User: An isoleucine at the end of a short target helix lies where the nanobody's CDR1 and CDR3 loops converge. The target is a bacterial zinc finger DksA/TraR C4-type domain-containing protein.

Target: MQYPKNLLQPIWEYLKKLETDLLTRKKQIAKEDPFADTARLNDNADDGTEAAEQFGHDQAEAMKGETEGVLSRVRGAMKRIDEGVYGKCMACGSMIDTDRLGIDPTAELCLSCAKKNNK

Starting nanobody: EVQLVESGGGLVQPGGSLTLSCAASGSTLIISYMAWYRQAPGKKRELVAGITSWGFTNYMDSVKGRFTISRDNAKNSVYLQMNSLRAEDTAVYYCTAIYLTGRSDELDEYWGQGTLVTVSS

Folding the sequences together gives this model.
């Protein structure tokens, strides 16, 4: 059983726009990483400057990982819409509540199965 | 760090109108859902209205037809237009935002500090 197309179309369009936004953010994070500027990394800098660059790089890596995780969830949800299984719990096959999908359009599990996965 | 900044509360006479605003800042994460809750003295906090990023809305029954929630995704902002205000609408109103995370089983939920709405003659 799947949701009707008039419900799915706005969700799919949102997810597609979100995919584009996430790809843009990923590029921006890479550009702002202190380690992306090789001229600065080659400077004969003191320890305080190197510590600041390492902090900025660690922050960029965390943001990149988070962005890639959301992107993967978004693409998975779009694929499930294309395959006609969006809104089915991937563990038990029951329909995921529309309220849950309204809050998280990438949800893969119904609430009860999500709790069983020790989340 | 995430901050939700609310504004627009105040004192208004019965039958009057107010517009609440809330802007989210301090994160590059994606907001999937924004909502307004309220809490009157001695009562439980209750959902007033919510809105998804694609524009679907829900309202508590007592405010349907009087309140309108709207959202500006480019500004990460949510608004609550409150018309035909009644004494029972007196409460602290809280903005909330739910962010998508990189983990499929986790949502980050943030709350504003609240803004007081008083409906009194």
């Amino acid at each position: 059983m799947q949701y009707p197309k008039n419900l799915l179309q706005p969700i799919w369009e949102y997810l597609k726009k979100l995919e584009t936004d996430l790809l843009t953010r990923k590029k921006q994070i890479a550009k702002e990483d202190p380690f992306a500027d090789t001229a600065r990394l080659n400077d004969n800098a003191d320890d305080g400057t190197e510590a600041a660059e390492q902090f900025g790089h660690d922050q960029a890596e965390a943001m990149k990982g988070e962005t890639e995780g959301v992107l993967s969830r978004v693409r998975g949800a779009m694929k499930r819409i294309d395959e006609g299984v969006y809104g089915k719990c991937m563990a038990c096959g029951s329909m995921i509540d529309t309220d849950r999908l309204g809050i998280d359009p990438t949800a893969e599990l119904c609430l009860s199965c999500a709790k069983k996965n020790n989340k | 760090e995430v901050q939700l900044v609310e504004s627009g509360g105040g004192l208004v006479q019965p039958g009057g109108s107010l517009t609440l605003s809330c802007a989210a800042s301090g994160s590059t994460l994606i907001i999937s859902y924004m909502a307004w809750y309220r809490q009157a003295p001695g009562k439980k906090r209750e959902l007033v209205a919510g809105i998804t990023s694609w524009g679907f809305t829900n309202y508590m029954d007592s405010v349907k037809g009087r309140f309108t929630i709207s959202r500006d995704n480019a500004k990460n902002s949510v608004y609550l237009q409150m018309n035909s205000l009644r004494a029972e609408d007196t409460a602290v109103y809280y903005c909330t935002a739910i962010y998508l995370t990189g983990r499929s089983d986790e949502l980050d939920e943030y709350w504003g500090q609240g803004t007081l709405v008083t409906v009194s003659s």

How should I read the variants?

Expert: The structures and binding effects may be believable, but all are computed and none is measured. Each variant mutates the parent, the best nanobody so far, and is compared with it. Numbering is sequential along each chain, with no antibody scheme.

User: What happens with Ile31 to Met and Ser32 to Phe in CDR1?

Expert: Ile31 grazes target Tyr14, while Ser32 hydrogen-bonds to the backbone of that target isoleucine, Ile103. The variant is far inferior by the score and has no reliable pose. Phenylalanine's side chain cannot make the hydrogen bond, a plausible cause, though the mutations are not separated here.

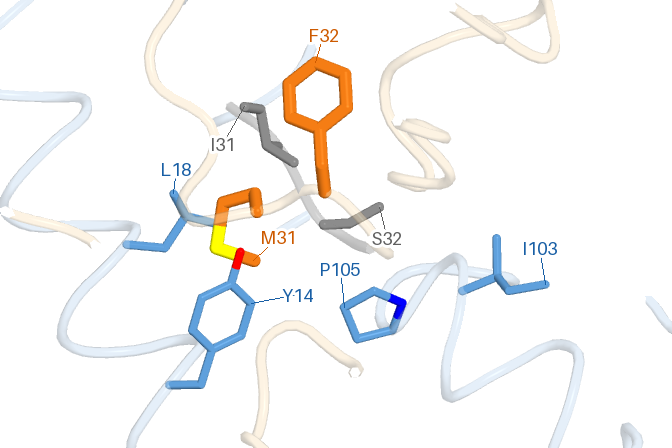
Ile31 to Met and Ser32 to Phe on the parent's pose, with old side chains gray, new ones orange, and target Tyr14 and Ile103 blue. Dashes in these pictures mark polar contacts in a single prediction; the discussion ignores those that don't recur across predictions.

User: And Ile98 to Asn in CDR3?

Expert: Ile98 rests against target Ile103. This variant is superior by the score and becomes the parent. Asn98 keeps that contact, while binder Leu29 leaves target Glu66. A polar side chain may suit this spot, but the contacts do not explain the gain.

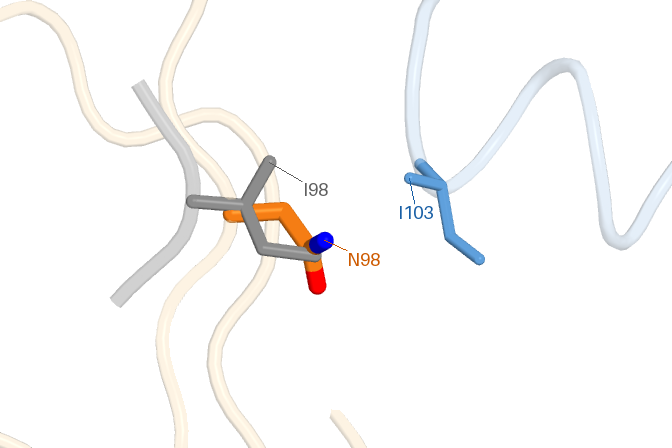
Ile98 to Asn beside target Ile103.

User: What about its neighbour, Tyr99 to Arg?

Expert: Tyr99 has no consistent target contact. Superior by the score, the arginine variant is carried forward. Arg99 forms a salt bridge with target Glu66, the likely benefit. Binder Leu29 also gains target Leu18, Asp21 and Arg25, while binder Ile30 and Gly102 lose contacts.

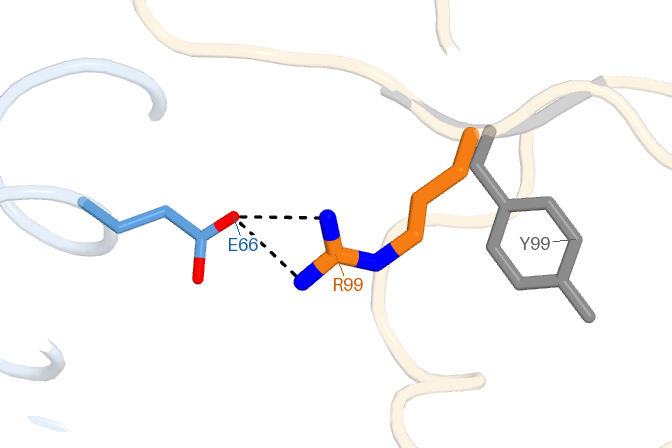
Tyr99 to Arg beside target Glu66.

User: How does Ser32 to Tyr fare?

Expert: Ser32 bonds to the target's Ile103 backbone. By the score, tyrosine is far inferior, and no dependable pose emerges. Both variants with a ring here fare alike, suggesting that this close approach to the backbone needs a small hydrogen-bonding residue.

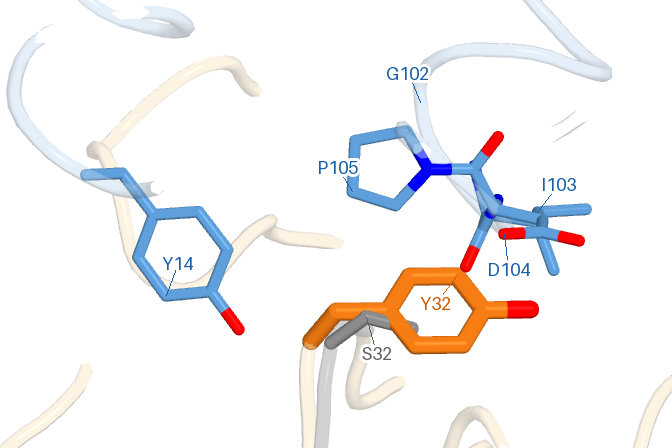
Ser32 to Tyr on the parent's pose, near target Tyr14, Ile103 and Pro105.

User: And Tyr33 to Leu?

Expert: This CDR1 tyrosine lies against target Ile103. The variant is inferior by the score. Leucine still touches Ile103, but binder Asp105 loses its bonds to target Arg100 and Glu108, so the ring may help position CDR3.

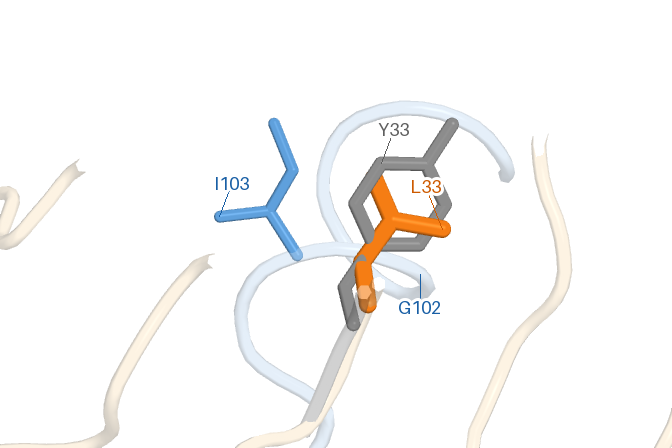
Tyr33 to Leu with target Gly102 and Ile103.

User: What does Leu100 to Gln do?

Expert: Leu100, in CDR3, sits against target Val70 and Asp104. Glutamine is far inferior by the score. It hydrogen-bonds to Asp104 but gives up Val70, and binder Asp105 and Glu106 lose some packing. The polar bond apparently cannot repay the lost hydrophobic contact.

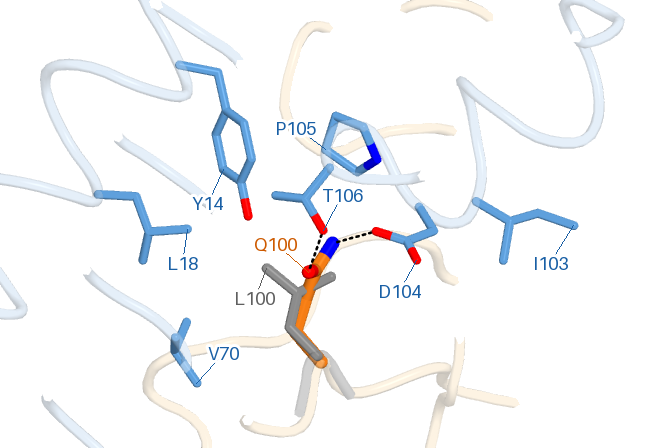
Leu100 to Gln among target Val70, Ile103 and Asp104.

User: What about Asn98 to Ile with Asp105 to Phe?

Expert: Asn98 touches target Ile103. Asp105, also in CDR3, forms a salt bridge with target Arg100 and hydrogen-bonds to the backbone of target Glu108 and Leu109. The pair is far inferior by the score, with no trustworthy pose. It reverses a favourable mutation and removes a polar anchor, so both changes may contribute.

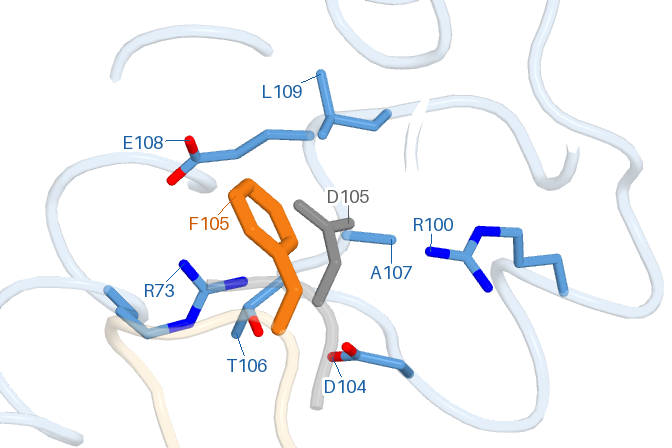
Asp105 to Phe on the parent's pose, near target Arg100, Glu108 and Leu109.

User: And Thr52 to Arg with Ser104 to Asn?

Expert: Thr52 in CDR2 contacts target Gly102, and Ser104 in CDR3 skims target Arg73, Glu108 and Lys119. The variant is about level by the score, so the parent stays. Arg52 keeps the glycine contact and Asn104 settles against Glu108, suggesting some tolerance at both positions.

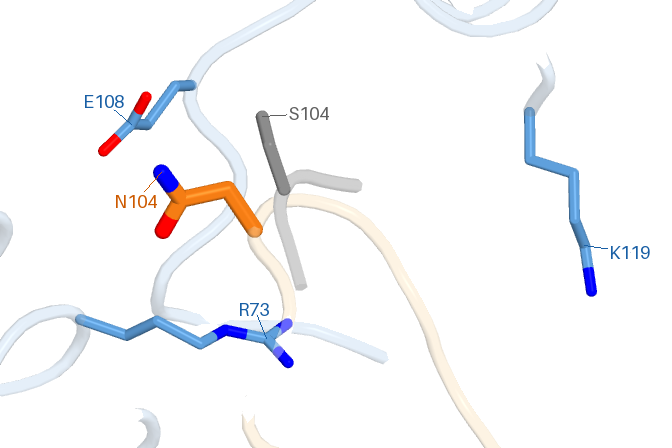
Ser104 to Asn with target Arg73, Glu108 and Lys119.

User: How about Arg99 to His?

Expert: Arg99 pairs with target Glu66. Histidine comes out far inferior by the score. It holds no lasting target contact, and binder Ile30 and Leu100 both lose target Val70. Shorter and mostly uncharged, it probably cannot replace the salt bridge.

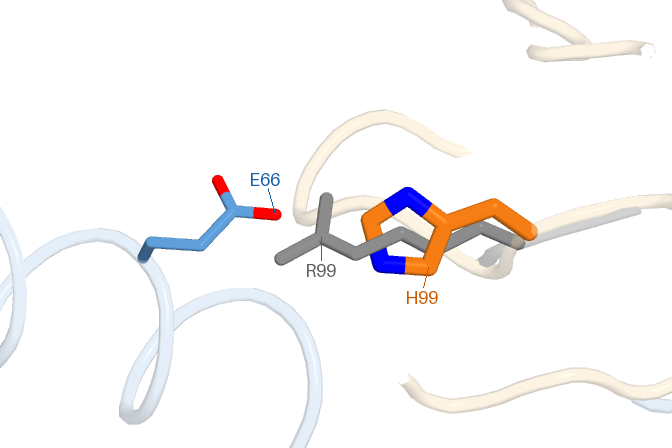
Arg99 to His beside target Glu66.

User: What of Ser53 to Tyr with Trp54 to Phe in CDR2?

Expert: Both original residues touch target Tyr14, and Trp54 also spans target Pro10, Ile11, Gly102 and Pro105. By the score, this variant is far inferior. The new rings contact only Tyr14. Losing the broad indole that bridges two target segments is the likely cost, though Tyr53 may share responsibility.

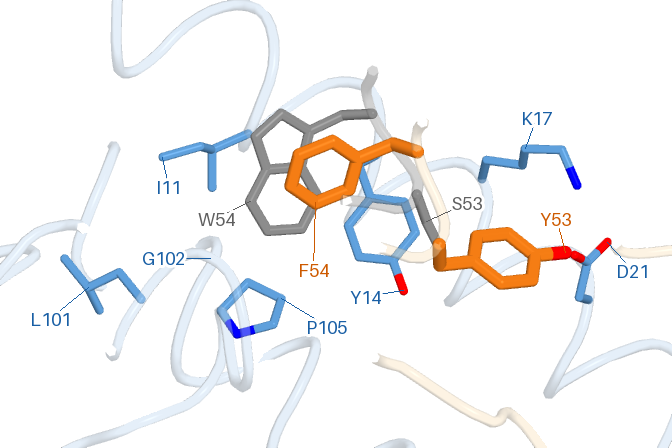
Ser53 to Tyr and Trp54 to Phe near target Ile11, Tyr14, Gly102 and Pro105.

User: And Asp105 to Leu?

Expert: Asp105 engages target Arg100 and the backbone of Glu108 and Leu109. The variant is inferior by the score. Leucine touches target Asn118 instead, presumably a poor exchange for those polar bonds.

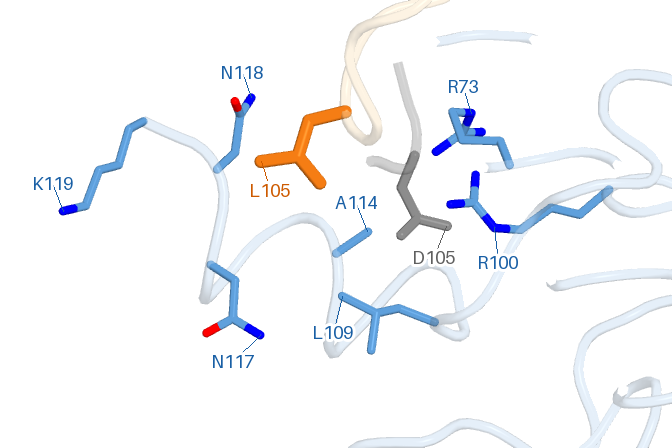
Asp105 to Leu with target Arg100, Leu109 and Asn118.

User: What does Arg99 to Leu give?

Expert: Arg99 supplies the salt bridge to target Glu66. Leucine is inferior by the score and finds no stable partner. Tyrosine, histidine and leucine all lack the bridge, which points to charge and reach, though it does not explain why histidine costs more than leucine.

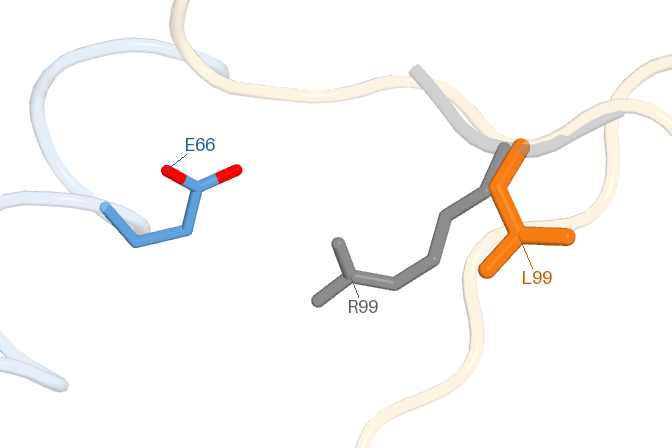
Arg99 to Leu beside target Glu66.

User: And Ile31 to Leu with Thr101 to Met?

Expert: Ile31 brushes target Tyr14, and Thr101 in CDR3 brushes target Val70 and Arg73. Together the mutations are inferior by the score. Leu31 stays marginal and Met101 makes a backbone hydrogen bond to Arg73. Binder Asp105, however, loses its bonds to target Arg100 and Glu108, which may outweigh that gain.

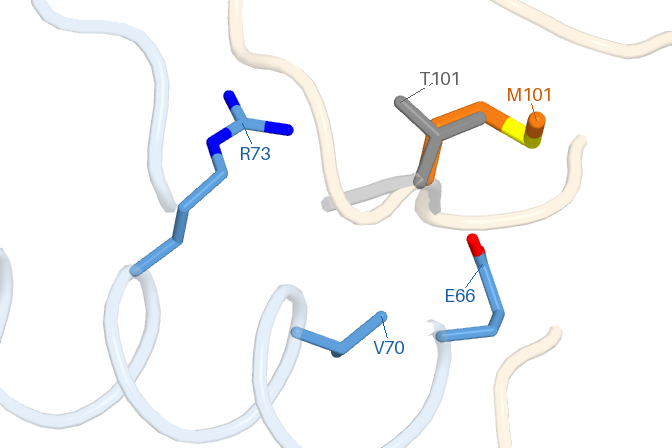
Thr101 to Met near target Glu66, Val70 and Arg73.

User: What about Phe56 to Ala with Gly102 to Trp?

Expert: Phe56 in CDR2 covers target Leu7 and Pro10, while the binder's Gly102 in CDR3 skims target Gly69, Val70 and Arg73. The result is inferior by the score. Ala56 loses contact, Trp102 meets Gly69, and binder Asp105 loses polar bonds. Either lost hydrophobic cover or a disturbed CDR3 could be responsible.

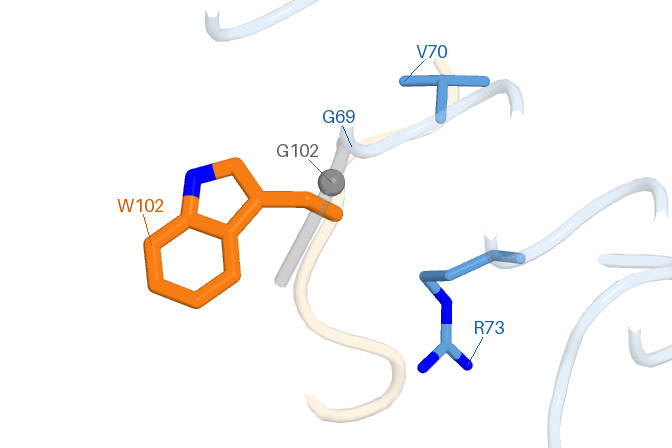
Gly102 to Trp near target Gly69, Val70 and Arg73.

User: How do Leu29 to Phe and Leu107 to Phe compare with the parent?

Expert: Leu29 in CDR1 touches target Leu18, Asp21, Leu22 and Arg25, and Leu107 in CDR3 touches target Ile103 and Asp104. The pair roughly ties by the score and is not kept. Phe29 retains Leu22 and Arg25, and Phe107 retains Ile103, so partial hydrophobic cover seems sufficient.

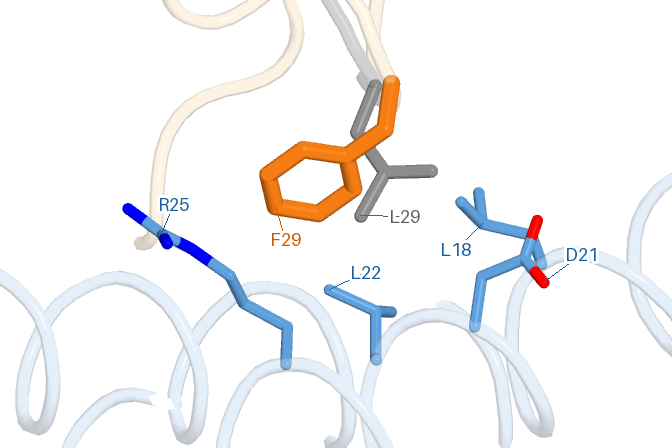
Leu29 to Phe with target Leu18, Asp21, Leu22 and Arg25.

User: And Asp105 to Asn?

Expert: Besides making its salt bridge and backbone bonds, Asp105 sits near the target's like-charged Asp104 and Glu108. The score is essentially unchanged, and the parent stays. Asparagine loses the bridge but keeps the hydrogen bonds to target Glu108 and Leu109, which leucine and phenylalanine side chains cannot make. Those bonds probably matter more than charge, although relieved repulsion may offset the lost bridge.

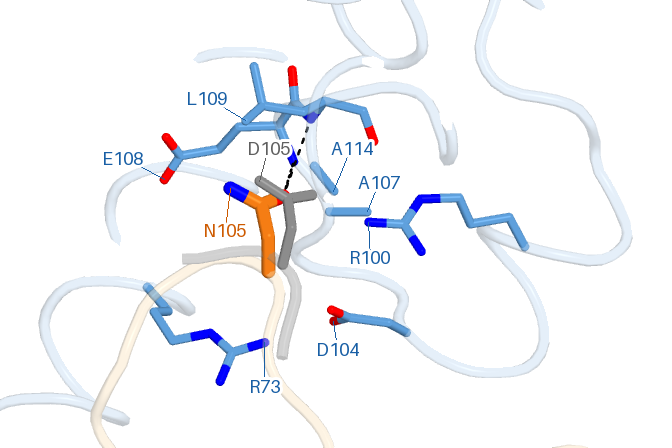
Asp105 to Asn among target Arg100, Asp104, Glu108 and Leu109.

User: What happens with Ile30 to Leu and Ser104 to Pro?

Expert: Ile30 in CDR1 contacts target Val70, while Ser104 lightly touches target Arg73, Glu108 and Lys119. This variant is superior by the score and becomes the parent. Leu30 keeps Val70 and Pro104 remains peripheral, so the contacts offer little explanation. Proline may stiffen CDR3, but neither mutation is tested alone.

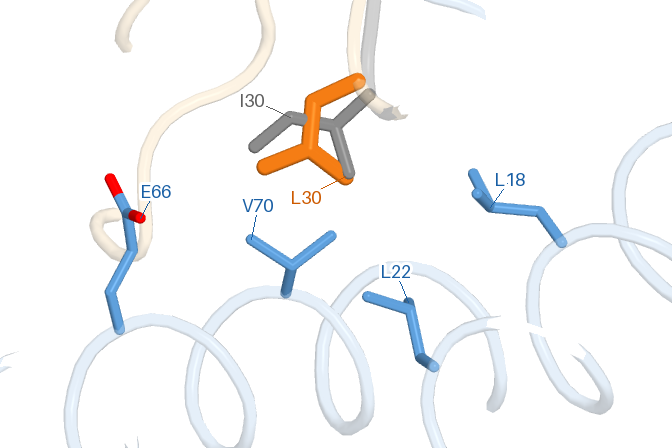
Ile30 to Leu near target Leu18, Leu22, Glu66 and Val70.

User: And Leu29 to Ile?

Expert: Leu29 now rests on target Leu18 and Asp21. Isoleucine is about equal by the score and is not adopted. It only grazes that helix, while binder Leu107 regains target Ile103. Close packing at position 29 appears dispensable.

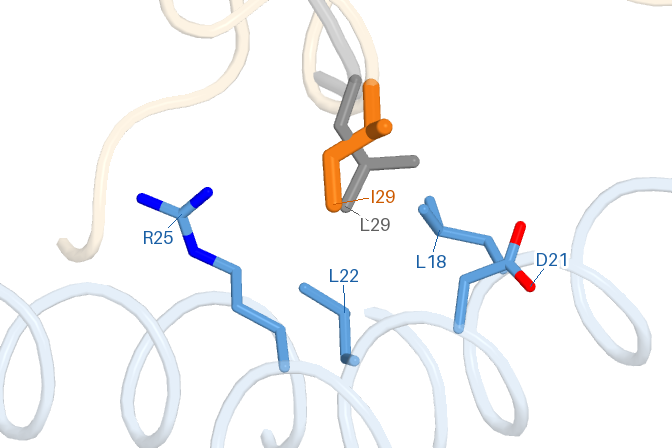
Leu29 to Ile with target Leu18, Asp21, Leu22 and Arg25.

User: Which design ranks highest overall?

Expert: The one carrying Ile30 to Leu, Ile98 to Asn, Tyr99 to Arg and Ser104 to Pro. It is far superior to the start by the score, and its interface is confidently predicted.

Its sequence: EVQLVESGGGLVQPGGSLTLSCAASGSTLLISYMAWYRQAPGKKRELVAGITSWGFTNYMDSVKGRFTISRDNAKNSVYLQMNSLRAEDTAVYYCTANRLTGRPDELDEYWGQGTLVTVSS

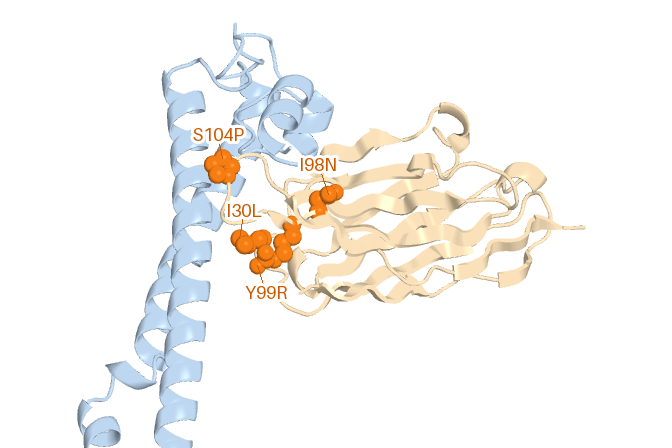
The whole final complex, with the target pale blue, the nanobody pale orange and side chains that differ from the start as orange spheres.

User: What does this target want from a binder?

Expert: The predictions favor hydrophobic anchors combined with well-placed polar groups. On the binder, that means a broad aromatic, Trp54, spanning target Tyr14 and Pro105; a nonpolar Leu100 on target Val70; and the Tyr33 ring against target Ile103, with Asn98 preferred to isoleucine nearby. Binder Phe56 may add useful cover over target Leu7 and Pro10.

The favored polar groups are a small Ser32 for the target's Ile103 backbone, a long, positive Arg99 for target Glu66, and aspartate or asparagine at 105 for the backbone of target Glu108 and Leu109. Binder positions 29, 52, 104 and 107 look more tolerant.

For predicted binding, avoid rings at 32, residues at 99 that cannot form the salt bridge, a polar replacement at 100 and hydrophobic side chains at 105, and be wary of shrinking Trp54 while enlarging Ser53.